# Editing an antibody Fv against a DUF2116 family Zn-ribbon protein

Our target was a DUF2116 family Zn-ribbon domain-containing protein from Bacteroidota: MVNIKKMDRKRCIECTEPIYGRSDKKFCNDSCRNAYNNKLNSTNYNILRDINNHLRRNRRILQELLGEEKMTKVKRHKLMKFGYSFQYHTHNLTTAKGHDYTFCYEYGFLEIEEDLFLIVKSKDKKEQPKEKNIAIEKNGEQEPH

We began with this Fv, numbered sequentially along VH and VL: VH: QVQLQESGPGLVKPSETLSLTCTVSGFSVSSDALHWVRQAPGKGLEWLGVIDRDGDTYYNTPFTSRLTISVDTSKNQFSLKLSSVTAADTAVYYCARLDTVKGAHWGQGTLVTVSS VL: EIVLTQSPDFQSVTPKEKVTITCRASQSVGLMLHWYQQKPDQSPKLLIKHADVLASGIPSRFSGSGSGTDFTLTINSLEAEDAATYYCQQDVDDVYTFGQGTKLEIK

This is the structural model for those sequences.
């Protein structure tokens, strides 16, 4: 709050020790300036890392819940129990039928009823998102086990 | 409130074109896939076709040569035309949004009789 | 085209009995199989969606099961108002189909 004014000299922004030399000097040395700048960069990196961690966690949760199935139904409370964060996704896709899928990378979901989600895995990327191109079982295809 | 309502002539002569319009409220015809379904008296439901958000149409196989579904976004309507009708085309005709995510909504149905 | 075949075509049932209706698809439809109820002179009403999810406002005596090609609609303890025709319907791809229907009557 209030600095103790036993000393009239300017103090280093990083280490708080007195600085000697030019009046425009903000740091004791290059080491203190680099440490300060690294803390600023680390704070920005933490924001990016936190977002990316949420996205990767969400992808893993969807992958685990889907397992080896082409699609599965999961209630909201189970997604929340696994720690799914609904605020983070990589992209949304609206199909020709008007269905809005939310994806974290290749795994996604469609809310088919309040608090009930259909989990899917995206097939190869296409220019035109139709339901058949989003991991929906094709006619006559055998499901893997 | 989502509503669909069929309109058109209740009587059509054989060999002529059956033409129906569905007026939609509560959503835009350009935002959803929209269907026509019919039911002959005492018979089951028969899916006729759909027009999707991209304007692409898909028809039940027996109707591919006779059926046209189109949309008029300015009037929020979509239409059915079935050419070369016979007595076998006598049915109640429904327009519908057959969507299990946004909800299934049907018109009340309109009886079309094909008779000389 | 995916053909849906229901069984039976018709059933006369005593109230409070259990009713089972089946639907067989000619090709796998995954979970994209739905059930409609139609009472006389009414539009069809969505009953069950995605094989086993009750639609809003549907009594819990209705249930569904199945995946792929074989599906079942079950009515536990039939009520008088359940006298209706029941249809299965698939929407796997752009071309939809309905089963031929199963008519239930009350004895």
């Amino acid at each position: 709050m209030v600095n103790i004014k036993k000393m009239d000299r300017k103090r280093c922004i990083e280490c708080t020790e007195p600085i000697y030399g030019r009046s425009d000097k903000k740091f004791c040395n290059d080491s203190c300036r680099n440490a300060y700048n690294n803390k600023l960069n680390s704070t920005n990196y933490n924001i990016l890392r936190d977002i990316n961690n949420h996205l990767r966690r969400n992808r893993r949760i969807l992958q685990e819940l889907l397992g080896e199935e082409k699609m599965t139904k999961v209630k909201r409370h189970k997604l929340m129990k696994f720690g799914y964060s609904f605020q983070y996704h990589t992209h949304n896709l609206t199909t020709a039928k008007g269905h809005d899928y939310t994806f974290c990378y290749e795994y996604g979901f469609l809310e088919i009823e309040e608090d009930l989600f259909l989990i899917v895995k995206s097939k190869d990327k296409k220019e035109q998102p139709k339901e058949k191109n989003i991991a929906i079982e094709k006619n006559g295809e055998q499901e893997p086990h | 409130q989502v509503q669909l309502q069929e309109s058109g002539p209740g009587l059509v002569k054989p060999s002529e074109t059956l033409s129906l319009t569905c007026t939609v409220s509560g959503f835009s015809v350009s935002s959803d896939a929209l269907h026509w379904v019919r039911q002959a008296p005492g018979k089951g439901l028969e899916w006729l076709g759909v027009i999707d958000r991209d304007g692409d149409t898909y028809y039940n196989t027996p109707f591919t040569s006779r059926l046209t579904i189109s949309v008029d976004t300015s009037k929020n309507q979509f239409s059915l035309k079935l050419s070369s009708v016979t007595a076998a085309d006598t049915a109640v005709y429904y327009c519908a949004r057959l969507d299990t995510v946004k909800g299934a909504h049907w018109g009340q149905g309109t009886l079309v009789t094909v008779s000389s | 085209e995916i053909v849906l075949t229901q069984s039976p075509d018709f059933q006369s049932v005593t109230p409070k009995e259990k009713v089972t209706i089946t639907c067989r698809a000619s090709q796998s439809v995954g979970l994209m199989l739905h059930w409609y109820q139609q009472k006389p002179d009414q539009s069809p009403k969505l009953l069950i969606k995605h094989a086993d999810v009750l639609a809003s406002g549907i009594p819990s005596r209705f249930s569904g099961s199945g995946s792929g090609t074989d599906f079942t609609l079950t009515i536990n303890s039939l009520e008088a108002e359940d006298a209706a025709t029941y249809y299965c319907q698939q929407d796997v791809d752009d071309v939809y189909t309905f089963g031929q229907g199963t008519k239930l009557e009350i004895k």

Every structure and outcome here was computed, and none rested on a binding measurement.

## Step 1: VH D99N

The first replacement, VH D99N in CDR-H3, ranked lower than the start. The aspartate had hydrogen-bonded to target H99, and with asparagine the complex could not be modelled reliably. Asparagine is similar in shape but neutral, so the charge may have mattered.

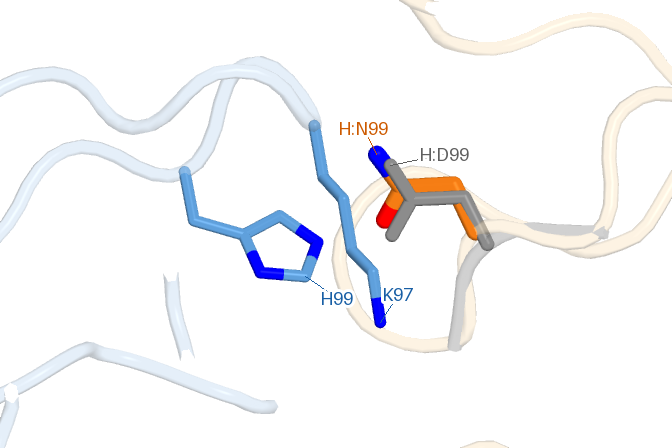
VH D99N is shown by target K97 and H99, with the old side chain gray, the new one orange and target residues blue. Here and below, any dashes link polar atoms that lie close in one sampled model; the description keeps to bonds found in a majority of the models.

## Step 2: VH A33N, VH D99N and VL L31F

Combining VH A33N and VL L31F with VH D99N was predicted to be deleterious. VH A33 had grazed target K97, while VL L31 had rested against target M71. No dependable pose emerged, and since VH D99N had already lost alone, we learned little about the two larger side chains.

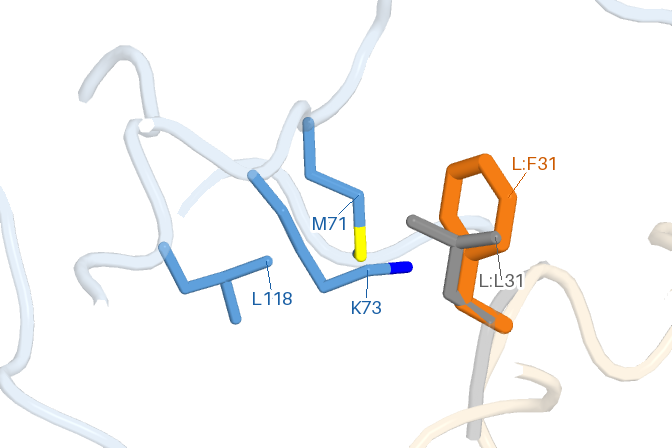
VL L31F is overlaid on the earlier pose beside target M71, K73 and L118.

## Step 3: VH D32S

With VH D32S in CDR-H1, the design was predicted to bind worse. The aspartate had made no steady contact and the variant's placement was uncertain, so the contacts left this result unexplained.

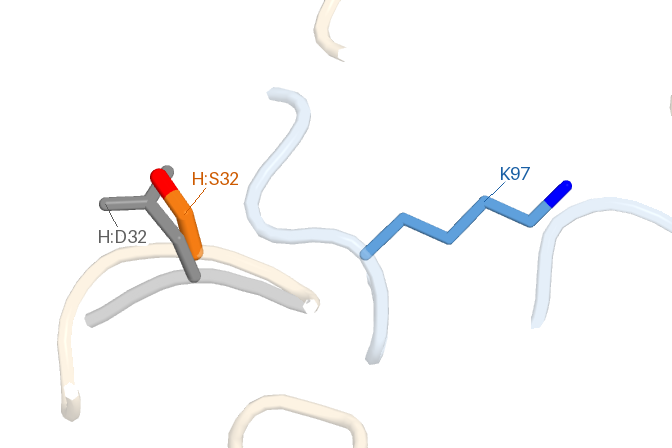
VH D32S appears on the earlier pose near target K97.

## Step 4: VH D56S, VL S28D and VL D52S

Together, VH D56S, VL S28D and VL D52S ranked lower. The serines removed the charges behind the salt bridges from VH D56 to target K130 and from VL D52 to target K73. Meanwhile, VL S28 had skimmed target E137 and E141, potentially awkward neighbours for an aspartate. Any of these might have hurt, but there was no trustworthy pose to consult.

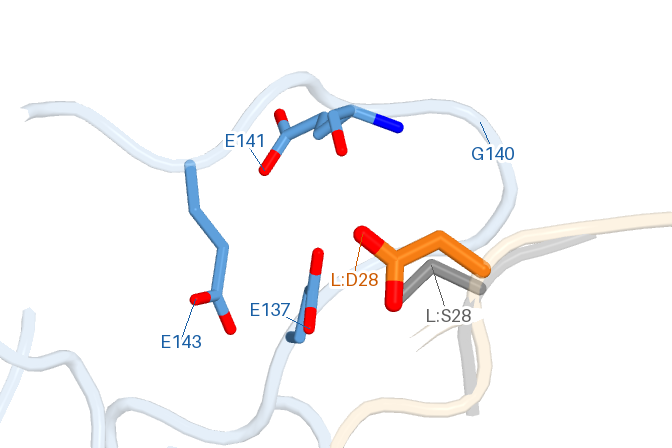
VL S28D is set on the earlier pose among target E137, G140, E141 and E143.

## Step 5: VH R53D and VH K102R

Pairing VH R53D with VH K102R was predicted to be deleterious. In CDR-H2, VH R53 had hydrogen-bonded to the backbone of target T95 and A96 and lain against A96 and G98. In CDR-H3, VH K102 had bonded to the target's G98 backbone. The variant found no convincing pose, perhaps because a short acid could not match arginine's reach. The starting design remained the current lead.

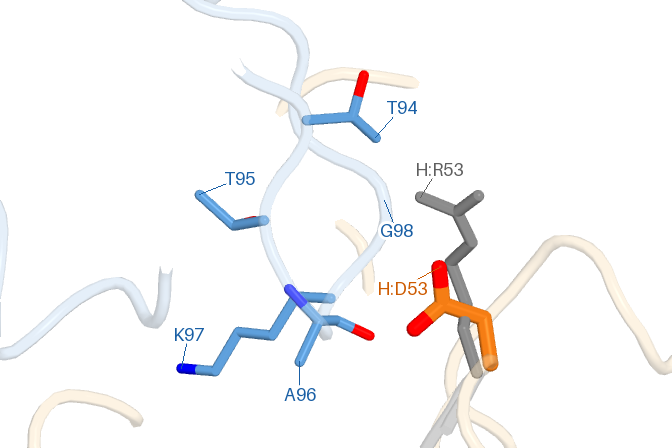
VH R53D is overlaid on the earlier pose along target T94 to G98.

## Step 6: VL G30E and VL V92Y

Next came VL G30E in CDR-L1 and VL V92Y in CDR-L3, and the design ranked far higher. Where glycine had offered no steady contact, glutamate settled against target loop residues K70 and M71, despite the like charge of nearby target E69. The valine had only brushed target I136 and E137, whereas tyrosine leaned on target K126.

The pose also shifted, and VH D56 lost its salt bridge to target K130. Added packing plausibly outweighed these costs, though neither replacement could claim the gain alone. Both were carried forward as the current lead.

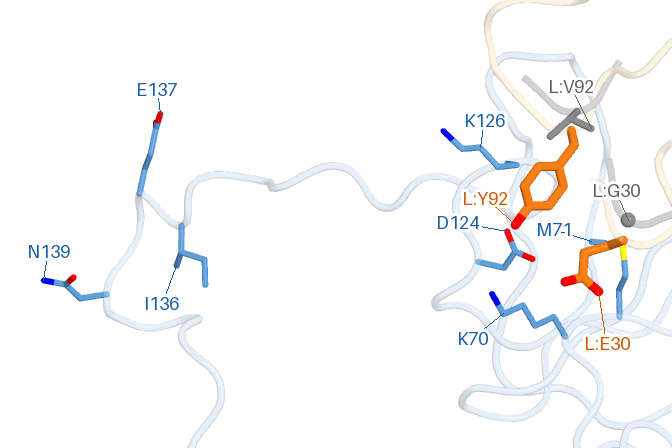
VL V92Y and VL G30E are shown with target K70, M71, K126, I136 and E137.

## Step 7: VH D52P, VL E30Q and VL L31I

A variant with VH D52P, VL E30Q and VL L31I was predicted to bind worse than the current lead. Proline kept the contact with target A96, and glutamine kept target K70 and M71 while relieving the like-charge pairing. Isoleucine held target M71 and K73 but lost T72, and VL K49 gained packing against target E113. The lost contact or proline's rigid backbone might have contributed, but neither was isolated.

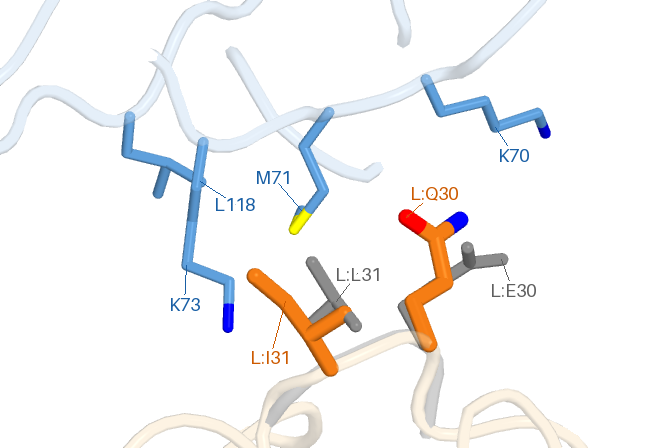
VL L31I and VL E30Q appear in the new pose with target K70, M71, K73 and L118.

## Step 8: VH T100S, VL D94T and VL Y96F

The combination of VH T100S, VL D94T and VL Y96F ranked far lower. Previously, VH T100 had grazed target I112, VL Y96 had grazed target K97, and VL D94 had lacked a steady partner. Now the Fv sat differently: serine hydrogen-bonded to target E64 and met F82, threonine bonded to target N53 and R56, and phenylalanine brushed target R60. New hydrogen bonds elsewhere apparently did not make up for leaving the earlier arrangement.

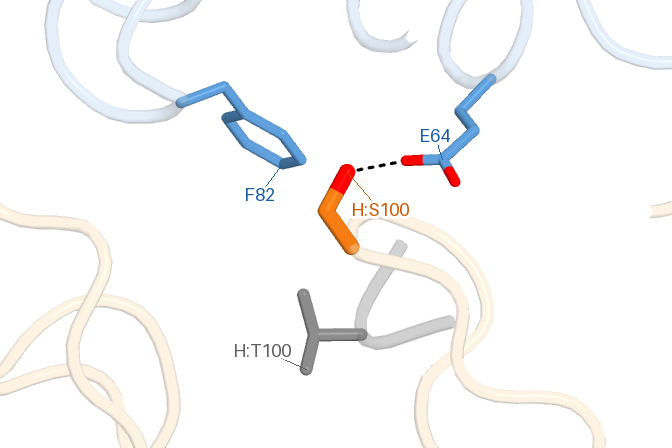
VH T100S is shown in the new pose beside target E64 and F82.

## Step 9: VL K49D and VL Y92T

VL K49D with VL Y92T was predicted to be strongly deleterious. The framework lysine had formed a salt bridge with target E113, so reversing its charge probably introduced repulsion. Threonine also lacked the ring that had reached target K126. No reliable complex was available to check either idea.

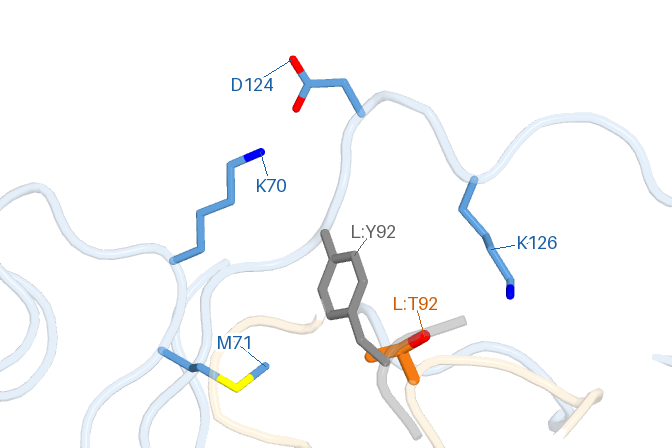
VL Y92T is drawn with target K70, M71, D124 and K126.

## Step 10: VH V101T

On its own, VH V101T in CDR-H3 ranked far lower. Valine had nestled against target strand residues H99 and I112, and the variant had no clear placement. Threonine is nearly the same size but swaps a methyl for a hydroxyl, which suggested that this patch needed a nonpolar partner.

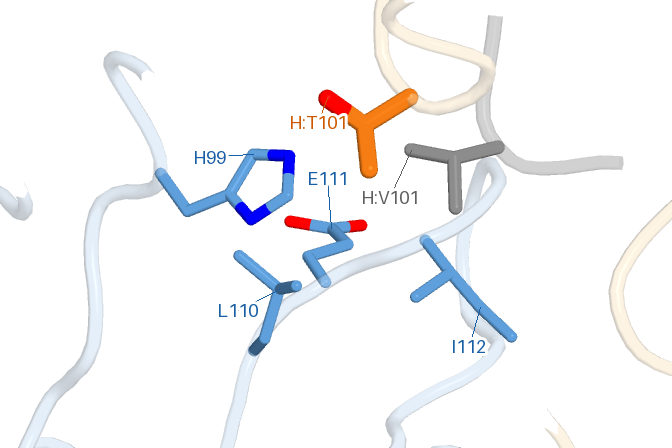
VH V101T is shown against target H99, L110, E111 and I112.

## Step 11: VH R53D, VL E30D and VL Y92I

With VH R53D, VL E30D and VL Y92I, the Fv was predicted to bind far worse. These replacements altered the residues facing target T95, A96 and G98, target K70 and M71, and target K126, respectively, and left the pose unresolved. VH R53D had now appeared in two losing designs, making it a suspect without proving it responsible.

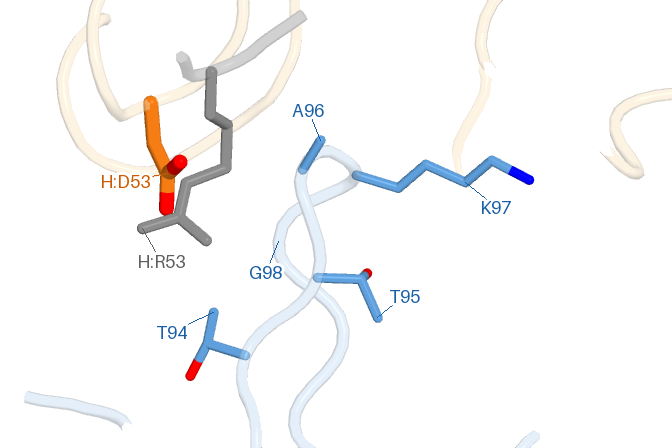
VH R53D appears alongside target T94 to G98.

## Step 12: VL E30L and VL Y96F

VL E30L plus VL Y96F ranked much lower than the current lead. Leucine removed the charge beside target E69, K70 and M71, and phenylalanine removed the hydroxyl from a ring lightly touching target K97. Either polar group might have mattered, but the modelled complex was too uncertain to tell.

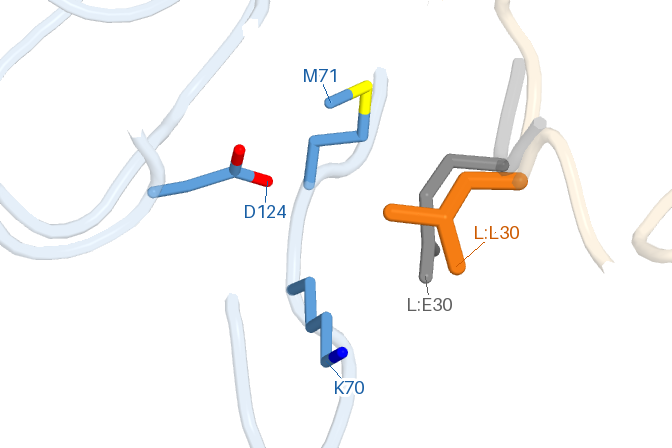
VL E30L is overlaid on the earlier pose near target K70, M71 and D124.

## Step 13: VL E30D and VL Y92E

The pair VL E30D and VL Y92E was predicted to be roughly neutral. Aspartate still lay against target K70 and M71, without the close approach to E69. Glutamate gave up tyrosine's contact with target K126 and found no steady substitute. Either that contact was dispensable or the two effects cancelled. The current lead stayed unchanged.

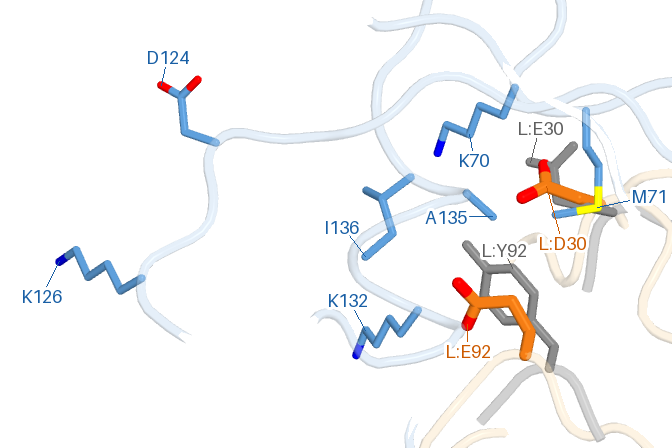
VL E30D and VL Y92E are shown with target K70, M71, K126, K132 and I136.

## Step 14: VH D32S, VH D54N and VH K102R

Taken together, VH D32S, VH D54N and VH K102R were predicted to be beneficial. Serine, like the aspartate before it, only grazed target K97. In CDR-H2, asparagine traded a salt bridge with target K132 for a hydrogen bond to the target's Q128 backbone. Arginine kept lysine's bond to the backbone of target G98, added one to that of K97, and pressed against G98, as its broad, donor-rich tip might allow.

Elsewhere, VH V101 reached target L110 and VL E30 formed a salt bridge with target K70, while VL L31 lost target T72. VH D32S had earlier lost alone, and VH K102R in a pair, so context seemed to matter and credit could not be divided. All three entered the current lead.

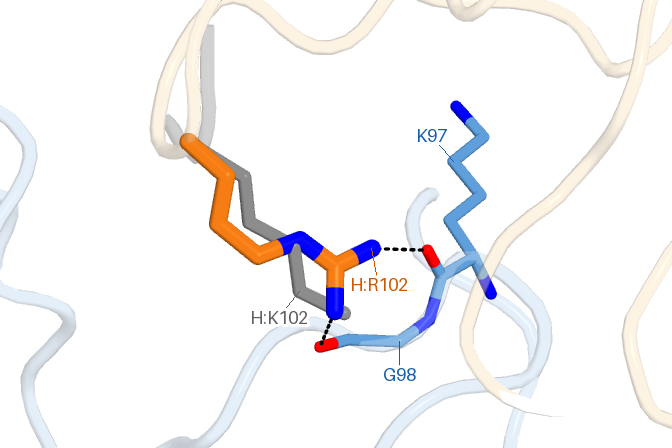
VH K102R appears in the new pose with target K97 and G98.

## Step 15: VL Y92I

The single replacement VL Y92I ranked higher and was kept. By this point the tyrosine only skimmed target M71 and K132, whereas isoleucine sat against I136 in a target helix, plausibly a better hydrophobic fit. Neighbouring VL D93 gained a backbone hydrogen bond to target K97 and contact with K132, and VL L31 recovered target T72. This suggested that the loss in step 11 had come from the accompanying replacements or the different background.

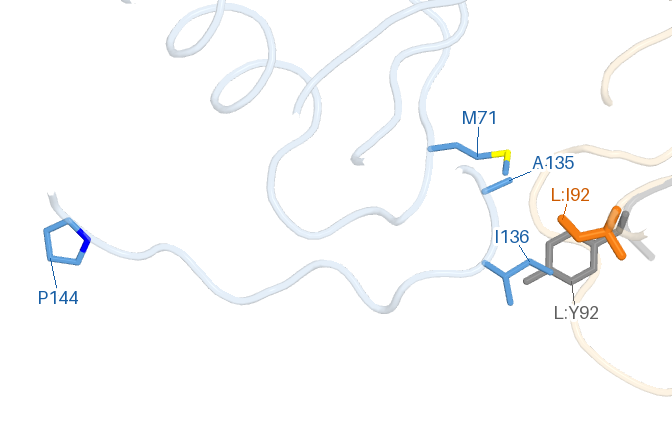
VL Y92I is shown with target M71, A135, I136 and P144.

## The design with VH D32S, D54N and K102R and VL G30E and V92I

That design was the best overall, ranking far higher than the start, with a moderately confident predicted interface: VH: QVQLQESGPGLVKPSETLSLTCTVSGFSVSSSALHWVRQAPGKGLEWLGVIDRNGDTYYNTPFTSRLTISVDTSKNQFSLKLSSVTAADTAVYYCARLDTVRGAHWGQGTLVTVSS VL: EIVLTQSPDFQSVTPKEKVTITCRASQSVELMLHWYQQKPDQSPKLLIKHADVLASGIPSRFSGSGSGTDFTLTINSLEAEDAATYYCQQDIDDVYTFGQGTKLEIK

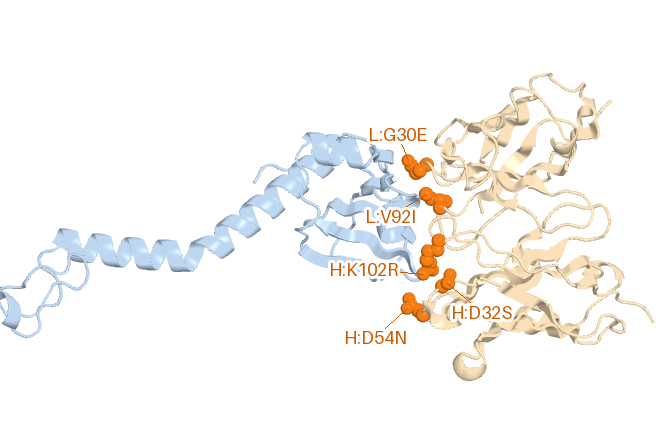
The whole complex shows the target in pale blue, the binder in pale orange and the side chains changed from the start as orange spheres.

So what did this target want? In VH, the predictions favored nonpolar V101 against target H99, L110 and I112, and acidic D99 bonding to target H99, each supported by a single replacement. They also favored long hydrogen-bond donors, VH R53 and R102, along the target backbone from T95 to G98, although that evidence came from combined changes.

In VL, they favored an acid at position 30 beside target K70 and M71, leucine at 31 along target M71 to K73, and isoleucine at 92 against target I136. Complementary charges completed the modelled interface: VH D52 and D56 with target K130, VL D52 with target K73, VL D94 with target K132, and VL K49 with target E113.

The predictions argued against making VH V101 polar or neutralizing VH D99 and, less directly, against reversing the charge of VH R53 or VL K49, or trading this site for contacts elsewhere.